# Shaping a nanobody against an MpsC domain protein

An aspartate on a short loop between two helical stretches marks this site, with tyrosines and several glutamates nearby. The target is the Na+-translocating membrane potential-generating system MpsC domain-containing protein from Bacillales, and the binder is a 125-residue nanobody. Every structure and every shift in binding here is computed rather than measured.

Target sequence: MNTIDTHTKEQQFSNLVRSYRKEYVGKGPNSIRVSFKDNWAIAHMTGVLSKVESFYLNDKRNESMLHYTRTEKIKQMYKEIDVNEMESLVGAKFVKLFTDIDLNDDEVISIFVFDKSIE

Starting nanobody: EVQLVESGGGVVQPGGSLRLSCAASGFTFRYRGMYWYRQAAGIERELIAYIGVLGSTYYVDSVKGRFTISRDNSENTMYLQMNSLRAEDTGLYYCARGKHPSGLPLELGLEDFHWGQGTLVTVSS

Predicted structure:
């Protein structure tokens, strides 16, 4: 099997993630790299925090709220929006998102889980 | 409670144009992809067009180049601009909101779809 088609889909998937985040969060990541493995789309992102959020990190009392906003609220967003464009690209149904953020490095790992292999 | 109300149907001559509207309420409109279907007498409903949350569009071949789907998320409204109308475009036009269990909208069946009441389009000379 030629892996070029997988590379193209990974790039297209990264563009979709940028678009979803810009539309529904208000800001896309400064960088994103996507890799497919089995039924997972693994996105590594940097530069996801807005200037306002970065300012809030100066106060440690805000860390729990920012972490919640960038984990649980993001997971909720993907459950609520219609992700047909994402599912059409990979040919599988979206099941759930795992995501976490390192606030100090402004770095996110997200795993989009699908109901069958997307490779 | 989800409500979809179609409007803009009417009688038009072949070659004419109509613009259909679908007013949506009871859900977060900008979170949902939206569909237009039509039903001619004696035939099951057929998909006409789809617009996704990121603005991607799909049209069946019979209407490509003649129909344009659009949405205004600030007004919770979807539109279908129909140009170069033909007699075979006659039918009851429904807007729909749905969530497909997998893949492309065309091939996924109609689970969890909400339907409007329809607006009638008649193309006759």
């Amino acid at each position: 099997m030629n892996t070029i088609d997988t590379h193209t889909k990974e790039q297209q998937f990264s563009n979709l993630v940028r678009s979803y985040r810009k539309e529904y969060v208000g800001k896309g990541p400064n960088s994103i790299r996507v890799s497919f493995k089995d039924n997972w789309a693994i996105a590594h992102m940097t530069g996801v925090l807005s200037k306002v959020e970065s300012f809030y990190l100066n106060d440690k009392r805000n860390e729990s709220m920012l972490h919640y906003t960038r984990t649980e609220k993001i997971k909720q967003m993907y459950k609520e929006i219609d992700v047909n464009e994402m599912e059409s690209l990979v040919g599988a149904k979206f099941v759930k998102l795992f995501t976490d953020i390192d606030l100090n490095d402004d770095e996110v790992i997200s795993i989009f889980v699908f109901d069958k292999s997307i490779e | 409670e989800v409500q979809l109300v179609e409007s803009g149907g009417g009688v038009v001559q072949p070659g004419g144009s109509l613009r259909l509207s679908c007013a949506a309420s009871g859900f977060t409109f900008r979170y949902r992809g939206m569909y237009w279907y039509r039903q001619a007498a004696g035939i099951e409903r057929e998909l006409i067009a789809y617009i996704g949350v990121l603005g991607s569009t799909y049209y069946v071949d019979s209407v490509k180049g003649r129909f344009t789907i659009s949405r205004d998320n600030s007004e919770n409204t979807m539109y279908l601009q129909m140009n170069s109308l033909r007699a075979e475009d006659t039918g009851l036009y429904y807007c729909a909101r749905g969530k497909h269990p997998s893949g492309l909208p065309l091939e996924l069946g109609l689970e969890d779809f909400h339907w409007g009441q329809g607006t009638l389009v008649t193309v006759s000379s």

Numbering runs sequentially along each chain, not by an antibody scheme. At the start, the binder's CDR1 loop meets the target's aspartate, Asp82, along with Tyr24, Glu80 and Ile81. CDR2 covers target Ser19, Tyr20, Asn84 and Glu85, while CDR3 rests against target Lys93.

## 1. G103S

Q: Can G103S be regarded as beneficial for engaging the target?

A: Yes, it is predicted to be beneficial. In CDR3, Gly103 only grazes target Glu87, Ser88 and Ala92, whereas the serine's backbone hydrogen-bonds to target Asn84. Binder Leu104 also settles against target Glu87, suggesting a better-seated loop. G103S is carried forward.

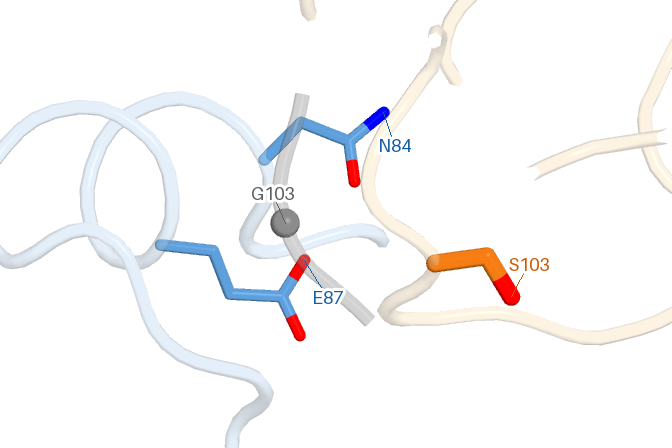
G103S near target Asn84 and Glu87, with the old residue overlaid in gray, the new one in orange and the target's residues in blue. Here and below, any dashes link polar atoms that lie close in one sampled model; only those that persist from model to model count as bonds in the text.

## 2. V53Y/S103R

Q: What does V53Y/S103R do to the strength of the complex?

A: It is predicted to weaken it. In CDR2, Val53 lies against target Tyr24 and Asp82. The larger tyrosine reaches target Tyr20, Glu23 and Ile81 and bonds to Tyr24's backbone, but binder Arg30 loses its hold on that residue. Binder Arg103 keeps the backbone bond while bringing positive charge near target Lys93. Either disturbance could be responsible.

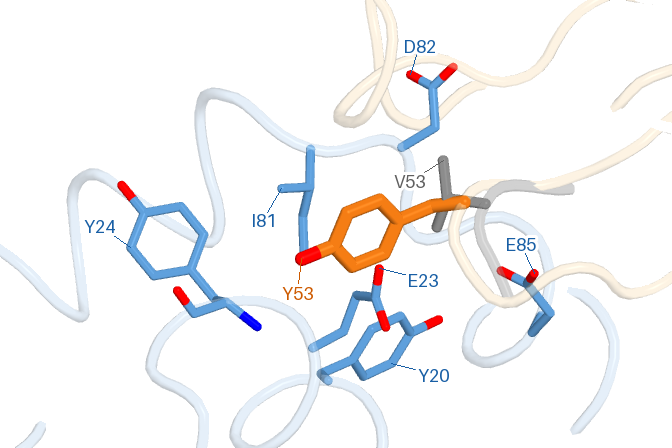
V53Y among target Tyr20, Glu23, Tyr24, Ile81 and Asp82.

## 3. R30L/Y31N

Q: How does R30L/Y31N compare with the best design so far?

A: It is expected to underperform by a wide margin. Binder Arg30 and Tyr31 both lean on target Tyr24, and Tyr31 also covers target Glu80 and Ile81. The mutant cannot be placed reliably on the target, plausibly because shorter side chains give up this packing.

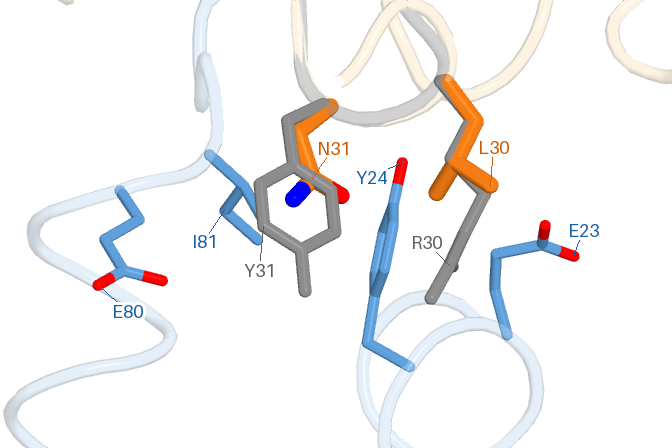
R30L/Y31N overlaid on the earlier pose, beside target Glu23, Tyr24, Glu80 and Ile81.

## 4. P105I

Q: Is the P105I mutant worth pursuing for binding?

A: Not on its own, as predicted binding is about the same. Binder Pro105 skims target Asn84, and isoleucine presses against it more fully. Extra hydrocarbon against a polar amide probably offers little.

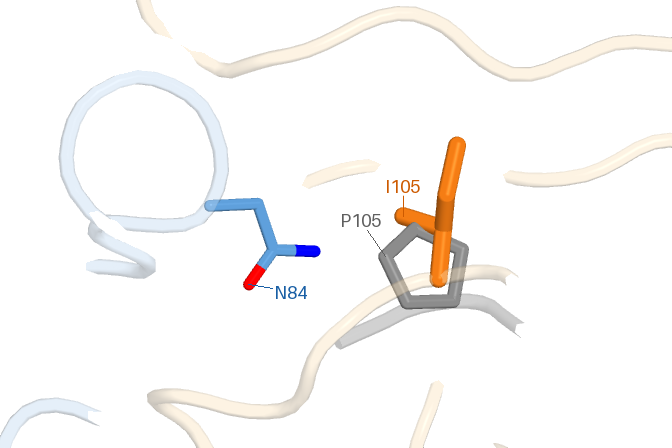
P105I beside target Asn84.

## 5. G55Q/L104G

Q: What happens to binding if we go with G55Q/L104G?

A: Nothing much, according to the prediction. Binder Gly55's backbone bond to target Glu85 fades to a light touch with glutamine. Binder Leu104's packing against target Glu87 and Ala92 also goes, leaving glycine brushing target Lys93. The contacts do not explain why these losses cost so little.

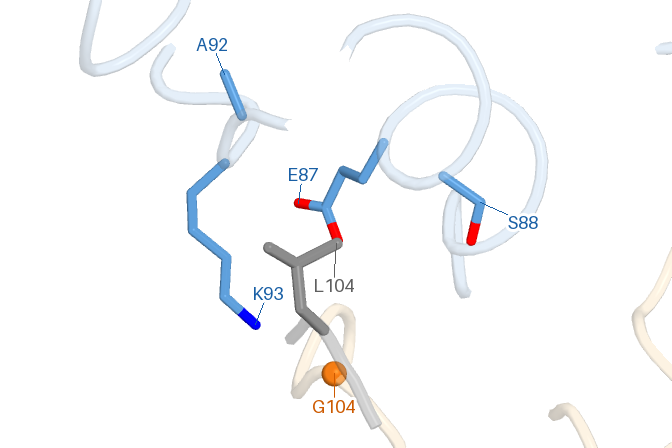
L104G near target Glu87, Ser88, Ala92 and Lys93.

## 6. P101N/L104W

Q: Does P101N/L104W count as beneficial for engaging the target?

A: No, it is computed to be inconsequential. Replacing a loosely touching proline, binder Asn101 hydrogen-bonds to the backbone of target Lys79, Ile81 and Val83. Binder Trp104 extends the leucine's footprint to target Ser88, Gly91 and Lys93. However, binder Arg32 and Ser102 let go of target Asp82, which may cancel the gains.

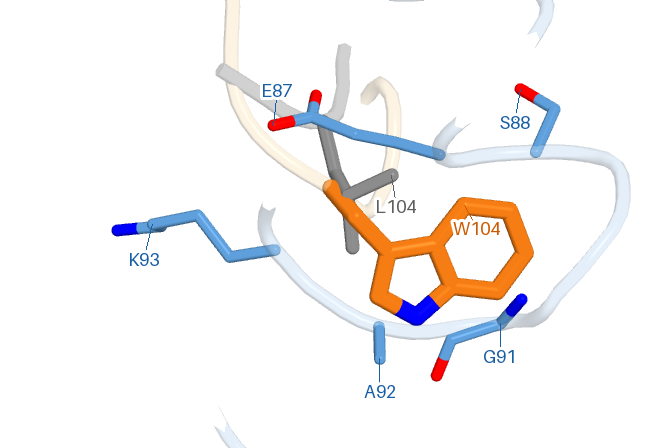
L104W with target Glu87, Ser88, Gly91, Ala92 and Lys93.

## 7. Y31E/P101L

Q: What does Y31E/P101L do to the complex's strength?

A: It greatly weakens the modelled complex. No dependable arrangement emerges, so the new contacts are unknown. Glutamate removes binder Tyr31's ring and would put negative charge near target Glu80 and Asp82, a likely mismatch. Replacing binder Pro101, which skirts the same stretch, may contribute.

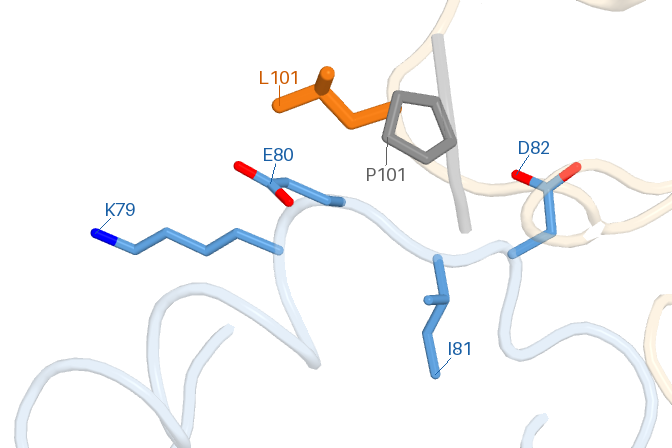
P101L overlaid on the earlier pose, along target Lys79 to Asp82.

## 8. Y31E/Y35M

Q: How does Y31E/Y35M fare against the best design so far?

A: It is predicted to fall far short. Again the binder has no trustworthy placement. Its Tyr35 makes only glancing contact with target Asn84, so the loss of its well-packed Tyr31 is the likelier cause, though neither change is tested alone.

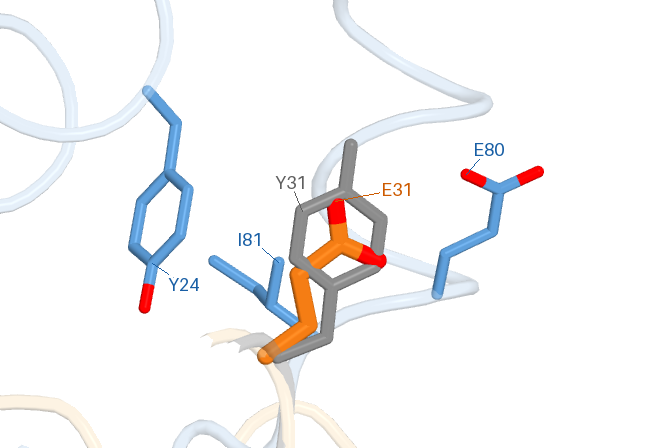
Y31E overlaid on the earlier pose, with target Tyr24, Glu80 and Ile81.

## 9. P101D/S102K

Q: Is P101D/S102K worth pursuing for binding?

A: No, it is expected to bind worse. Binder Ser102's backbone bond to target Asp82 disappears, and the lysine merely brushes target Lys79, Glu87, Lys93 and Phe94. Binder Asp101 grazes target Lys93 instead of the Asp82 stretch. Neither new charge finds a salt bridge, which might otherwise repay the cost of shedding water.

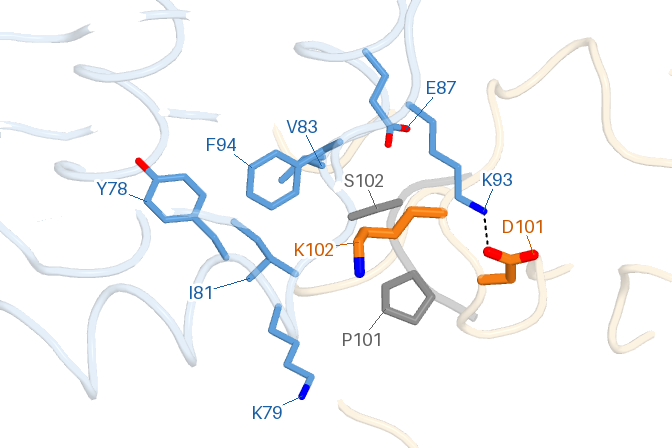
P101D/S102K near target Lys79, Glu87, Lys93 and Phe94.

## 10. S102F

Q: What happens to binding with S102F?

A: Predicted binding gets much weaker. Binder Ser102 sits close enough to bond to target Asp82 through its backbone, while the phenylalanine mutant has no reliable bound structure. A rigid ring is probably too bulky for this spot.

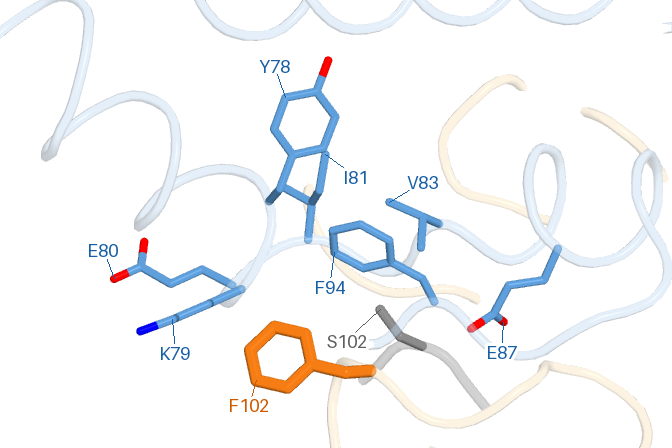
S102F overlaid on the earlier pose, among target Tyr78, Lys79, Val83, Glu87 and Phe94.

## 11. R32G

Q: Can R32G be considered beneficial for engaging the target?

A: No, it is predicted to be severely detrimental. In CDR1, Arg32 lies against target Asp82 and forms a salt bridge with it. With glycine there, the binder's placement becomes uncertain. This single change shows that the arginine matters, probably through its charge pairing, although glycine may also loosen the loop.

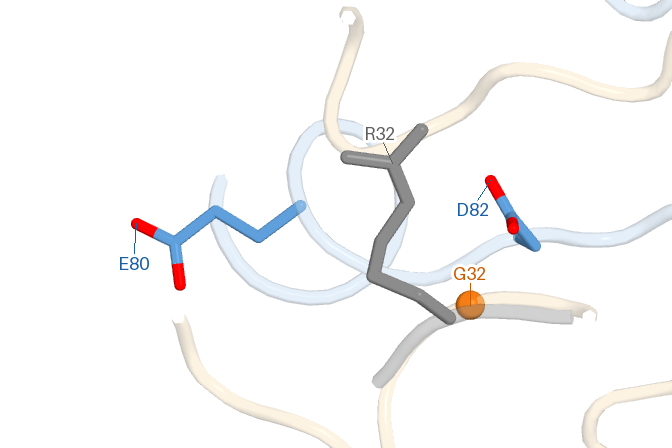
R32G overlaid on the earlier pose, beside target Glu80 and Asp82.

## 12. S103K/P105Y

Q: What does S103K/P105Y do to the strength of the complex?

A: Nothing notable is predicted. Binder Lys103 trades the serine's backbone bond for faint contact with target Asn84 and Glu87, and binder Tyr105 skims target Ser88 instead of Asn84. Binder Ser102 loses its bond to target Asp82, suggesting that this bond is dispensable. The best design so far still carries only G103S.

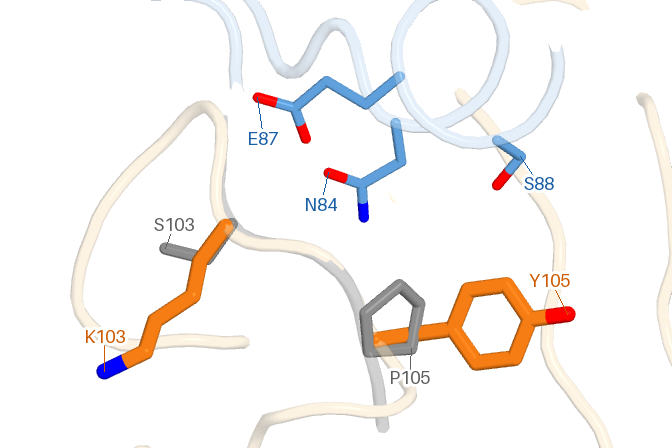
S103K/P105Y near target Asn84, Glu87 and Ser88.

## 13. S103G/L106R

Q: How does S103G/L106R compare with the best design so far?

A: It is predicted to outperform it. The binder's restored Gly103 bonds through its backbone to target Glu87 as well as Asn84. Binder Pro101 pairs backbones with target Val83, and binder Ser102 switches from target Asp82 to Glu87, while binder Val53 also leaves Asp82.

Both changes are kept, leaving L106R as the only difference from the start. That points to the arginine, yet neither it nor the leucine touches the target steadily. It may act indirectly, through loop shape or attraction to an acidic surface.

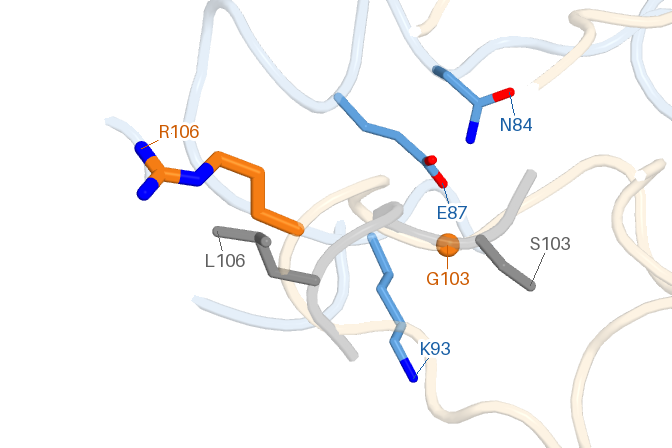
S103G/L106R with target Asn84, Glu87 and Lys93.

## 14. S102T/P105I

Q: Is the S102T/P105I mutant worth pursuing?

A: Yes, it is computed to bind better. Binder Thr102 exchanges the serine's bond to target Glu87 for packing against target Lys93 and Phe94. Binder Ile105 gives up the proline's contact with target Asn84 and just reaches Ser88, while binder Leu104 gains target Gly91 and Ala92. P105I alone is neutral in an earlier design, so threonine's extra methyl group is the likelier contributor. Both changes are carried forward.

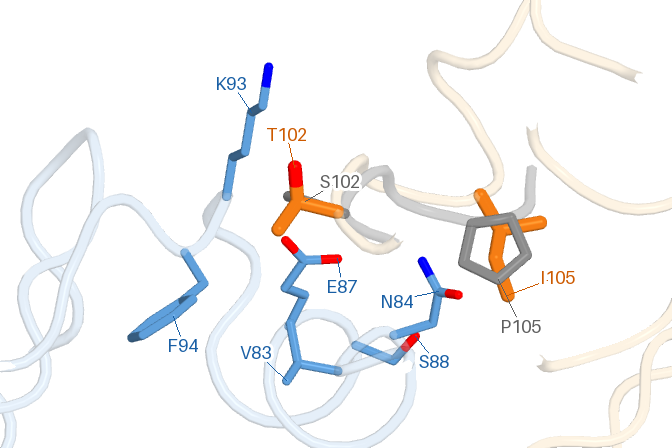
S102T/P105I among target Asn84, Glu87, Ser88, Lys93 and Phe94.

## 15. R32G/T102R

Q: What happens to binding if we go with R32G/T102R?

A: It is expected to get weaker. Binder Gly32 cannot keep the salt bridge to target Asp82, and binder Pro101 stops packing there too. Binder Arg102 retains target Phe94 but loses Lys93. The missing salt bridge is a plausible cause, given the result for R32G alone.

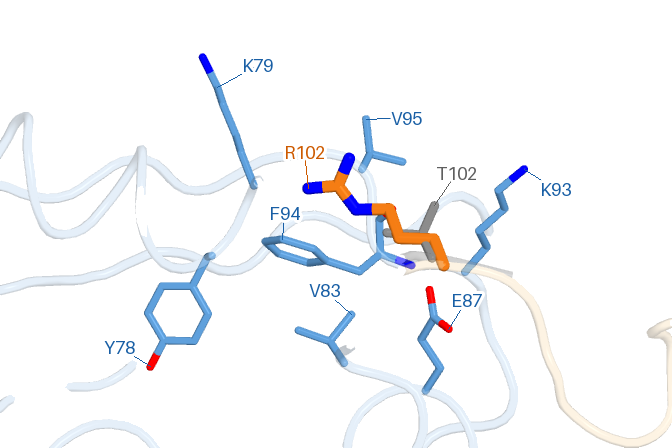
T102R near target Lys79, Glu87, Lys93 and Phe94.

## 16. Y50N

Q: Can Y50N be regarded as beneficial for engaging the target?

A: No, its predicted effect is inconsequential. In CDR2, Tyr50 rests on target Asn84, whereas the shorter asparagine makes no lasting contact. The ring apparently contributes little, and the change is not kept.

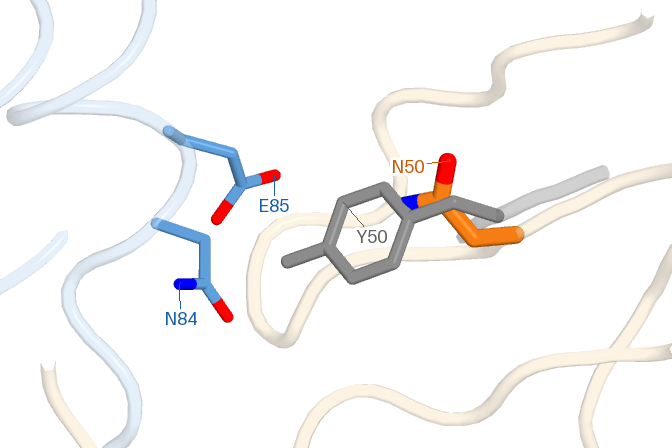
Y50N beside target Asn84 and Glu85.

## 17. Y31S/L104D

Q: What does Y31S/L104D do to the complex's strength?

A: It is predicted to weaken it sharply. Binder Ser31 keeps target Ile81 and the backbone bond with Asp82 but loses Tyr24 and Glu80. Binder Asp104 gives up the leucine's packing and brings negative charge toward target Glu87, while binder Thr102 slips off target Phe94. Either change could be responsible, and the surviving backbone bond does not appear to compensate.

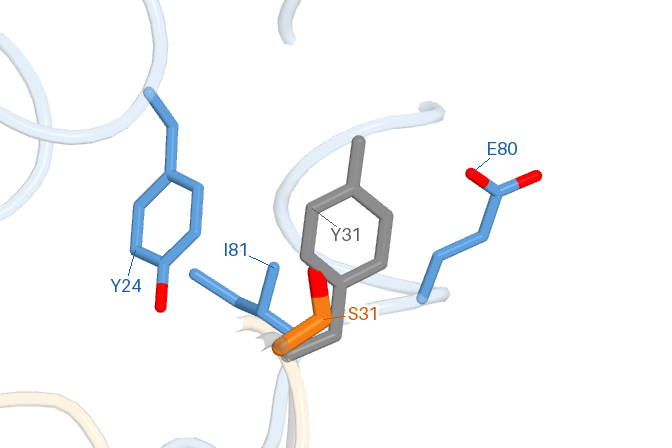
Y31S with target Tyr24, Glu80 and Ile81.

## The resulting design

The best design overall is mutant 14, which carries S102T/P105I/L106R relative to the start. It is predicted to bind far better than the starting nanobody, with a confidently modelled interface.

Final nanobody: EVQLVESGGGVVQPGGSLRLSCAASGFTFRYRGMYWYRQAAGIERELIAYIGVLGSTYYVDSVKGRFTISRDNSENTMYLQMNSLRAEDTGLYYCARGKHPTGLIRELGLEDFHWGQGTLVTVSS

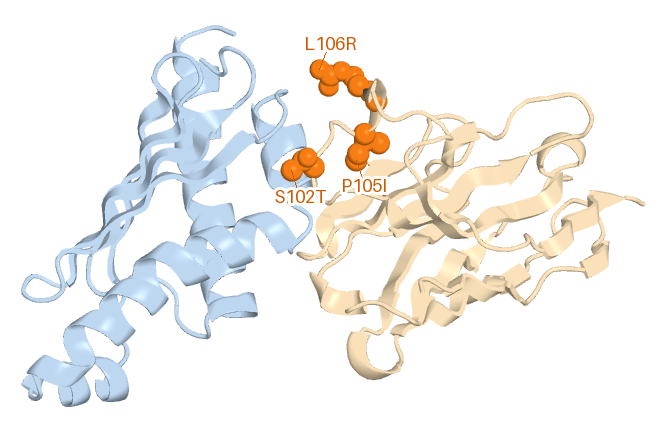
The whole final complex, with the target in pale blue, the binder in pale orange and the S102T/P105I/L106R side chains as orange spheres.

## What this target wants from a binder

In CDR1, the predictions favor a positive Arg32 paired with target Asp82, and an aromatic Tyr31 against target Tyr24, Glu80 and Ile81. Every mutant lacking that binder tyrosine fares far worse, though each carries a second change. In CDR2, Val53 and Leu54 supply hydrophobic packing, while residues 53 to 56 hold target Glu85 with backbone hydrogen bonds.

In CDR3, they favor a compact residue at 102, with threonine against target Lys93 and Phe94, and a backbone that bonds to target Val83, Asn84 and Glu87. Binder Arg106 seems helpful despite lying near the like-charged target Lys116. Binder positions 50, 55, 104 and 105 tolerate some variety, and extra contacts there do not guarantee a gain.

The predictions argue against removing binder Arg32, putting small polar or acidic residues at 31, or placing bulky side chains at 102. More tentatively, they discourage a large ring at binder position 53 and an acid at 104.